# Side chains at a minibinder's interface with a stress-response barrel protein

A phenylalanine on a helix offers its aromatic ring to the binder at this site, with leucines, a proline and several charged side chains nearby. The target is a bacterial stress-response A/B barrel domain-containing protein.

Target sequence: MIKMIITLNRRKGMTHEEFTDYQRNVHRPLLMSIPEAKQYIRRFVVSYPVPAPRYPEPAYDSVVEAWFDSMADLEALFFSENFLKIVDPDHENFIDLSTFGRIICEEDVVIDGE

Starting minibinder, 85 residues: MVRVRFKIKDKDYEVEVPKEDIERWVEGEDLEGIVDGKLILHLEPRNVEQDGNKLYLAAFVVILDIATGKYLINEMQHVRGEILN

This is the structural model for those sequences.
């Protein structure tokens, strides 16, 4: 099981609310519309950082976590023709691509509440 | 020679390459070019899709500053290209 963490900031000229609305209502349905997304993604979570008094300003507008059975399955999604031609071009409409972060992880579950 | 503009991490990089090199890229060969005499651009494609003058790539990208030897990019990226003329 491989996990990808994606860190995103909104493109210049966009408010945080505009970014979250676009990601939730435009980009996520677009990603889910290609067959490779349902075929390879095992779990998909989007977190929206919130400001908190006495904590640092959030560094990101959203954090995406996606789980795959293997690195090969991750690449089968992200290198697919459908992702390259349909999903990836939409990123420039709401993401500051200069700050786009990708982190490949293996999880060590210490406390499992479920 | 043709000019190709690549957008990588929200920045544009233009190279001039022989026209036949574009056909080799689409078939999966590596691309290398010089940007403004200052940067080496190297793309190692994992997949390349073409739609007219537009290119859509998943590639390992190296961008190297010739004068300093510093890597500006050295990682997997989604890259879009446009053939200009």
């Amino acid at each position: 099981m491989i996990k990808m963490i994606i860190t995103l900031n909104r493109r210049k000229g966009m408010t945080h609310e505009e970014f979250t609305d676009y990601q939730r209502n435009v980009h996520r349905p677009l990603l889910m519309s290609i067959p490779e997304a349902k075929q390879y993604i095992r779990r998909f979570v989007v977190s929206y950082p919130v400001p908190a008094p006495r904590y640092p300003e959030p560094a990101y507008d959203s954090v995406v976590e996606a789980w795959f059975d293997s690195m090969a399955d991750l690449e089968a999604l992200f290198f697919s023709e459908n992702f390259l031609k349909i999903v990836d071009p939409d990123h420039e409409n709401f993401i500051d691509l200069s700050t786009f972060g990708r982190i490949i992880c293996e999880e060590d579950v210490v406390i499992d509440g479920e | 020679m043709v000019r190709v503009r690549f957008k990588i991490k929200d920045k544009d990089y233009e190279v001039e390459v022989p026209k036949e090199d574009i056909e080799r890229w689409v078939e999966g060969e590596d691309l290398e070019g010089i940007v403004d005499g200052k940067l080496i651009l190297h793309l190692e494609p994992r997949n390349v899709e073409q739609d007219g003058n537009k290119l859509y790539l998943a590639a390992f990208v190296v961008i190297l500053d010739i004068a300093t030897g510093k890597y500006l990019i050295n990682e997997m990226q989604h890259v879009r290209g446009e053939i200009l003329n």

That phenylalanine is the target's F79, and the binder meets the surface around it mainly with strands 4, 5 and 6. All structures here are predictions, and effects on binding are computed from them rather than measured.

## Strands 4 and 6 against the target's helices

What does N47->R do in the binder's strand 4? Predicted affinity is about the same, so the starting design stays. Both residues hydrogen-bond to the backbone of target F79 and lie against target L84. Arginine adds some packing against F79, with no evident benefit.

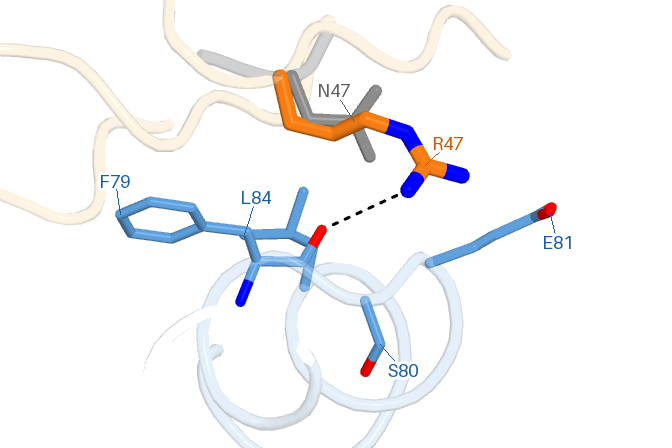
N47->R beside target F79, S80, E81 and L84, with the old side chain gray, the new one orange and the target's residues blue. The close-ups each come from a single predicted structure, whose polar contacts are dashed; the text goes by what most predictions agree on, which may be fewer bonds.

How does R80->Y fare in strand 6? It is predicted to weaken binding greatly. The arginine rests on target P89 and forms a salt bridge with target E92, whereas the tyrosine variant cannot be placed reliably on the target. Losing the charge pair is a plausible cause.

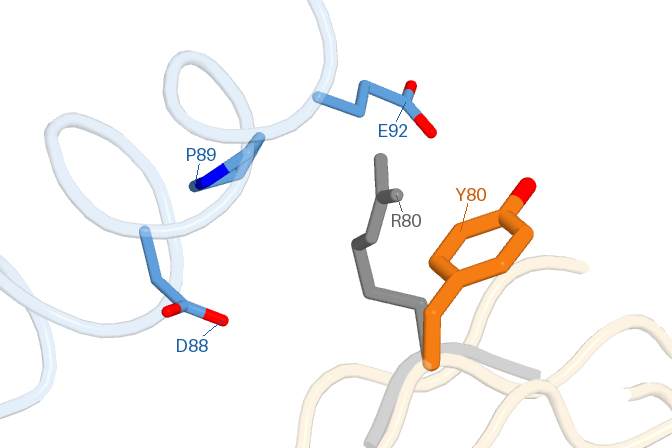
R80->Y with target D88, P89 and E92.

What happens when strand 4 takes R46->F/E49->V? Predicted affinity increases sharply, and this becomes the best design so far. Phenylalanine lies against target F79 as arginine did, now ring against ring. Valine keeps the glutamate's contacts with target E81 and K85 without putting a negative charge beside E81. Elsewhere, binder D51 gains a salt bridge with target K85, and binder M76 reaches target R102. Better nonpolar packing and relief of repulsion may both contribute, but this variant cannot separate them.

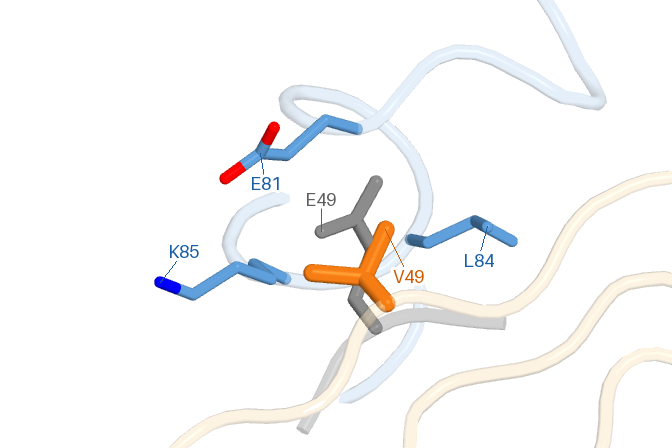
E49->V with target E81, L84 and K85.

What about K9->L/R80->K, in a loop and strand 6? Predicted affinity is lower than for the best design so far. The binder's K9 lies against target S98, while leucine only grazes target L97 and S98. Lysine at 80 preserves both the contact with target P89 and the salt bridge with E92. The cost could come from the looser loop contact, from lysine's shorter reach, or from both.

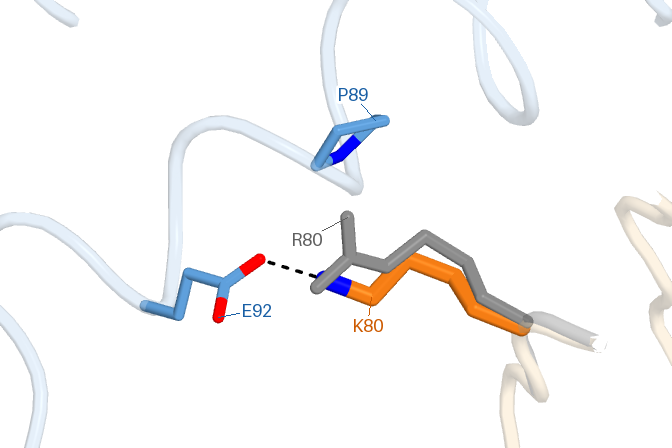
R80->K with target P89 and E92.

## Strands 5 and 6 and the binder's loops

Does L57->Q matter in strand 5? Predicted affinity decreases. Either side chain only brushes target L84, so the contacts do not explain the result. Because side chains alternate along a strand and both neighbors face the target, this one may point toward the binder's interior, where a polar amide could fit poorly.

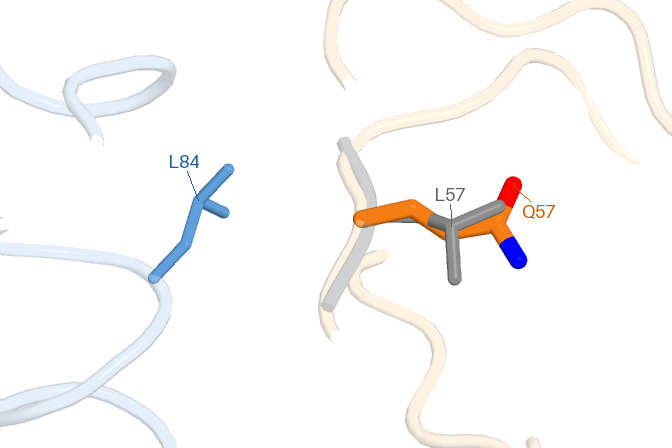
L57->Q with target L84.

What follows from L84->E, near the binder's own C-terminus? Predicted affinity is essentially unchanged, and the mutation is not kept. Neither leucine nor glutamate makes a lasting contact with the target from this loop position.

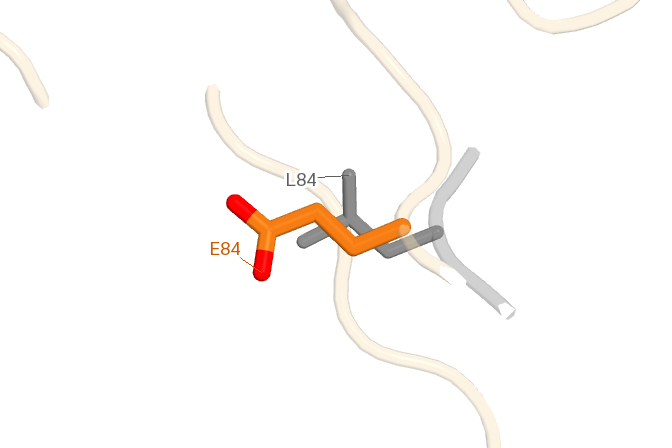
The binder's L84->E, with no target residue close enough to be drawn.

How does strand 6 respond to H78->N? The mutation is predicted to weaken binding. Histidine sits against target F83, L84 and D88 and hydrogen-bonds to target R102 and the backbone of target F78. Asparagine keeps the L84 and D88 contacts and hydrogen-bonds to D88, but loses the others. Binder A58 gains contact with target L84, while binder M76 leaves R102. The smaller amide seems unable to replace a ring that both packs and hydrogen-bonds.

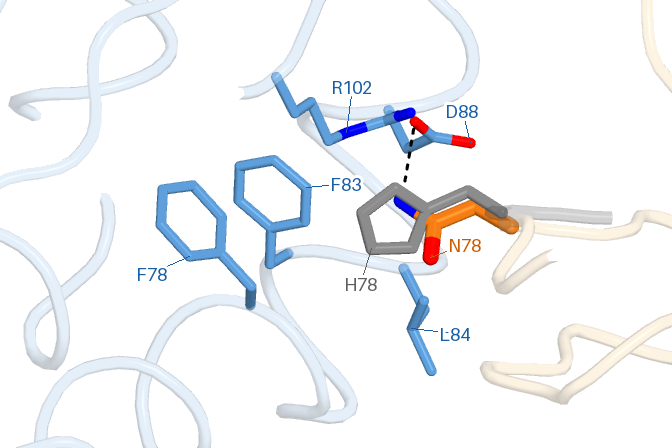
H78->N among target F78, F83, L84, D88 and R102.

What if D10->G removes a loop side chain? Predicted affinity is higher, making this the best design so far. The aspartate touches target L97 but holds its negative charge near target E92 and D96. Glycine gives up most of that contact and removes the charge, and binder H78 now also rests against target F78. Less repulsion is a likely reason, and glycine's backbone freedom may suit the loop too.

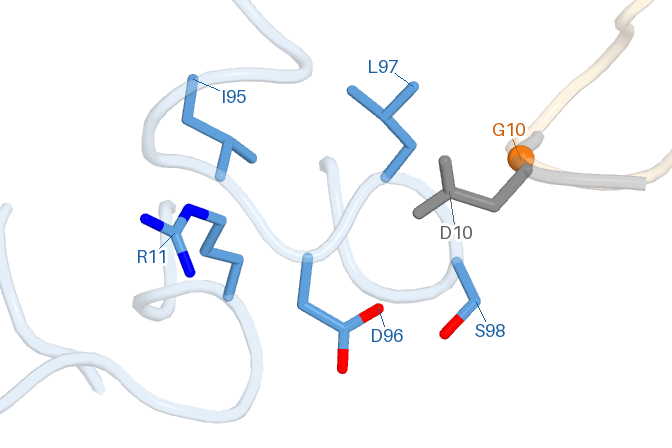
D10->G with target R11, I95, D96, L97 and S98.

## The sheet face over target F79 and L84

What comes of V49->S/Y56->Q, on neighboring strands? Predicted affinity is far lower, and no dependable bound arrangement emerges. Before the change, binder V49 covers target E81 and K85, and binder Y56 spans target L84, K85 and P89. Two smaller, polar replacements probably remove too much packing surface, though neither can be blamed alone.

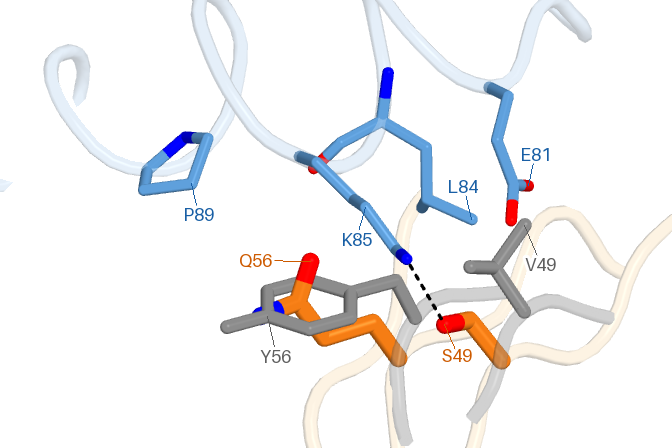
V49->S/Y56->Q with target E81, L84, K85 and P89.

How does F46->I/H78->R compare? Predicted affinity decreases. Isoleucine hardly reaches target F79. Arginine forms a salt bridge with target D88 and touches F79, but loses the histidine's packing and backbone hydrogen bond at target F78. Target R102 gains a salt bridge with binder E75 and a backbone hydrogen bond with binder M76, while binder N47 and Y56 lose target L84 and P89, respectively. The new polar links apparently do not repay the disturbed fit.

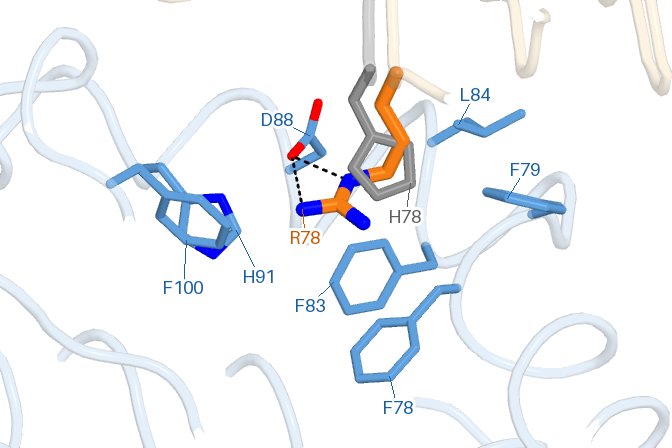
H78->R among target F78, F79, F83, L84, D88, H91 and F100.

What is the effect of A58->P in strand 5? It is predicted to weaken binding severely. Proline touches target F79 and L84 just as alanine does, but binder N47 and H78 both lose contact with that leucine. H78 also trades its hydrogen bond to the target's F78 backbone for one to D88. Proline lacks a backbone NH and tends to distort strands, which could explain why the damage spreads.

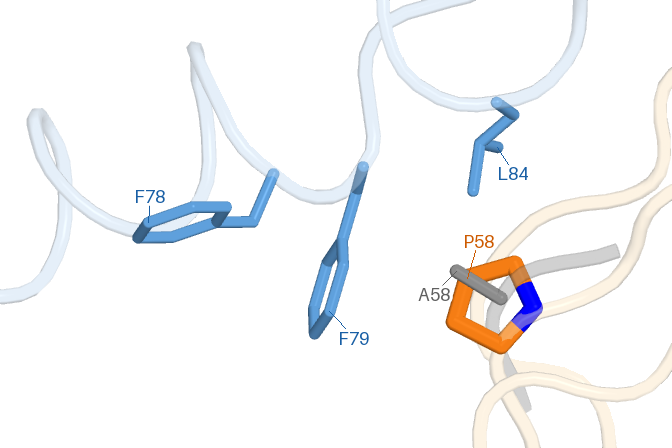
A58->P with target F78, F79 and L84.

## The loop near target L97, and strand 5

Where does G10->L/R80->E lead? Predicted affinity decreases steeply. The complex is too uncertain to read new contacts from. Glutamate puts a negative charge where the binder's arginine paired with target E92, so repulsion is plausible, but the leucine in the loop may also contribute.

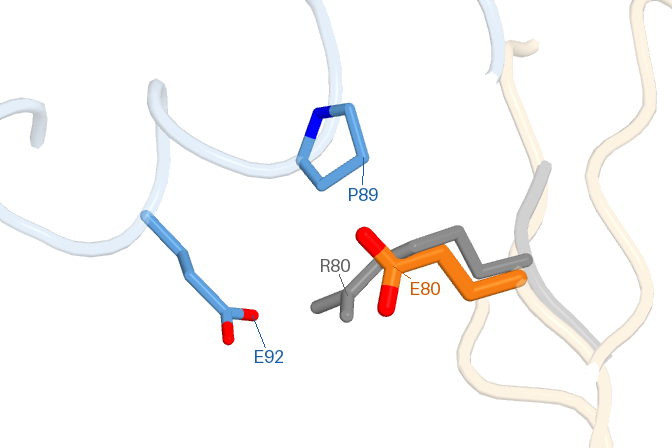
R80->E with target P89 and E92.

And G10->R, as a single mutation? Predicted affinity is much lower. Arginine makes fuller contact with target L97 than glycine does, while binder H78 stops packing against target F78. A positive charge might seem suited to this acidic neighborhood, so the result suggests that size or loop shape matters as well as charge.

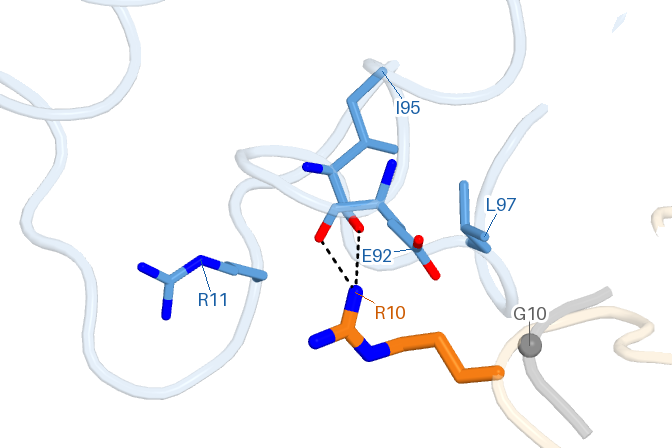
G10->R with target R11, E92, I95 and L97.

What does L57->A do in strand 5? It is predicted to strengthen binding, and the variant becomes the best design so far. Alanine, like leucine, only skims target L84, but binder K9 now settles against target S98. The effect looks indirect: a small nonpolar side chain may let the binder sit more favorably on the target.

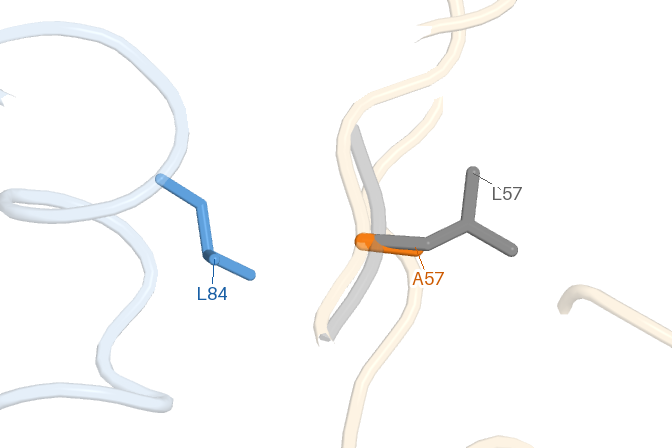
L57->A with target L84.

How does the loop take G10->F? Predicted affinity is lower. The ring lies against target L97 and S98, but binder K9 loses its contact with S98, and binder H78 loses its hydrogen bond to target R102. As with arginine, bulk here appears to gain local contact at the expense of contacts elsewhere.

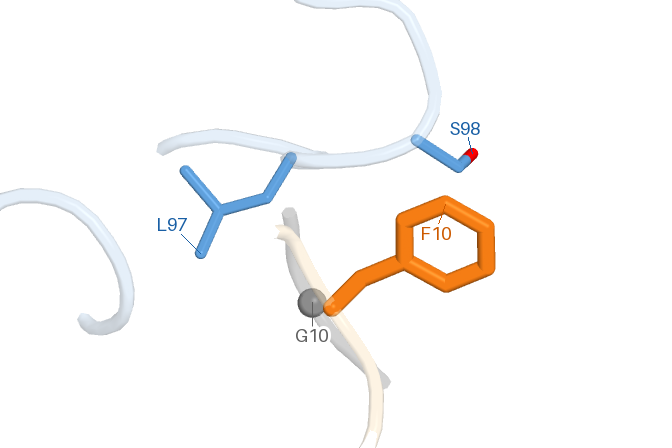
G10->F with target L97 and S98.

What about A57->Y? Predicted affinity decreases greatly. Tyrosine has the same marginal contact with target L84 as alanine, so the interface offers no direct explanation. Crowding within the binder would fit the pattern at this position, where alanine does better than leucine and glutamine does worse.

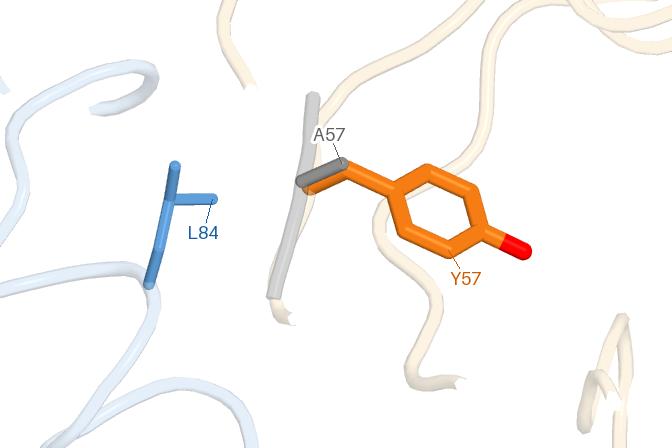
A57->Y with target L84.

## Opposite target F79 and R102

What does F46->I do by itself? It is predicted to weaken binding. Isoleucine still contacts target F79, but a branched aliphatic side chain probably matches that ring less well than another flat ring does. This variant isolates binder position 46 and supports a preference for phenylalanine over isoleucine.

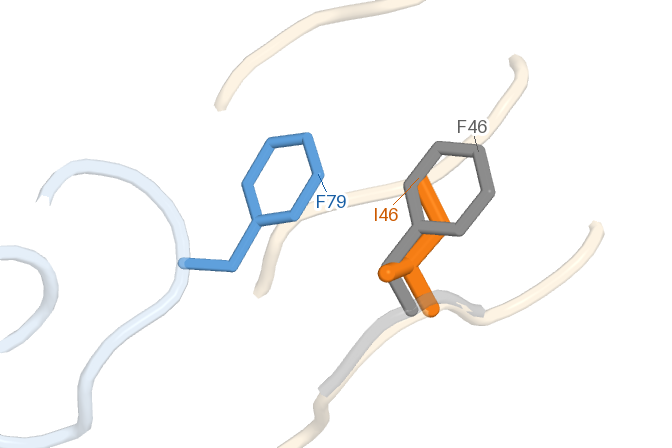
F46->I with target F79.

Does Q77->E make a difference in strand 6? Predicted affinity stays about level, and the mutation is not carried forward. Glutamine scarcely meets target R102, whereas glutamate forms a salt bridge with it. The attraction may be offset by the cost of taking water away from both charges.

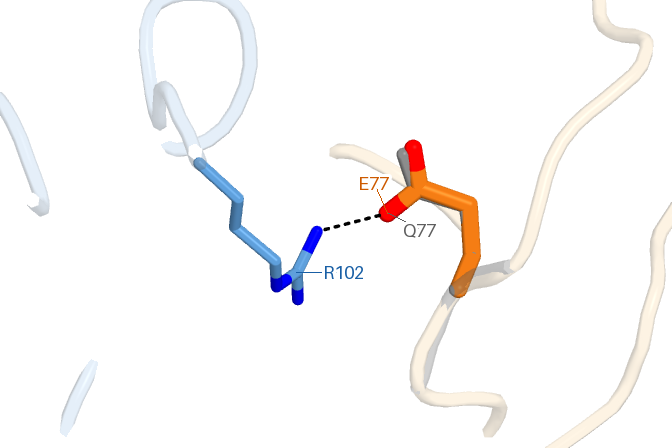
Q77->E with target R102.

## The whole interface

Which design ranks best overall? It carries D10->G/R46->F/E49->V/L57->A. Its predicted affinity is far higher than the starting design's, and its interface is modelled with confidence.

Final sequence: MVRVRFKIKGKDYEVEVPKEDIERWVEGEDLEGIVDGKLILHLEPFNVVQDGNKLYAAAFVVILDIATGKYLINEMQHVRGEILN

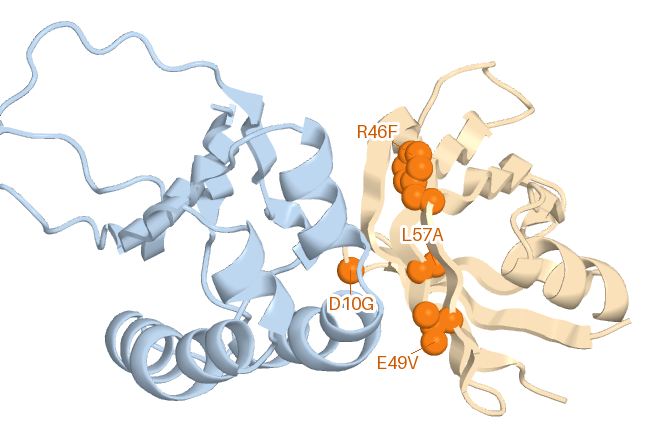
The whole final complex, with the target pale blue, the binder pale orange and the side chains that differ from the start as orange spheres.

What does this target want from a binder? The predictions favor a largely nonpolar sheet face over the target's helices. Binder F46 supplies an aromatic partner for target F79, alongside binder A58 and M76, while binder N47 hydrogen-bonds to the F79 backbone. Binder V49 and Y56 together cover target E81, L84, K85 and P89, although they are changed only in double mutants. At binder position 78, histidine is favored, probably because it combines ring packing with a hydrogen bond to the target's backbone.

Around that center, the favored design pairs opposite charges: binder K7 and R80 with target E92, and binder D51 with target K85. At two binder positions the predictions prefer very small residues, glycine at 10 and alanine at 57, though both make little contact with the target.

What should a binder avoid? The predictions disfavor acidic side chains near target E81, E92 and D96. On the binder they also disfavor bulk at 10, large or polar residues at 57, proline at 58, tyrosine at 80, and smaller polar residues at 49 and 56 together. An added contact or salt bridge does not by itself raise predicted affinity, especially when existing packing is lost along the way.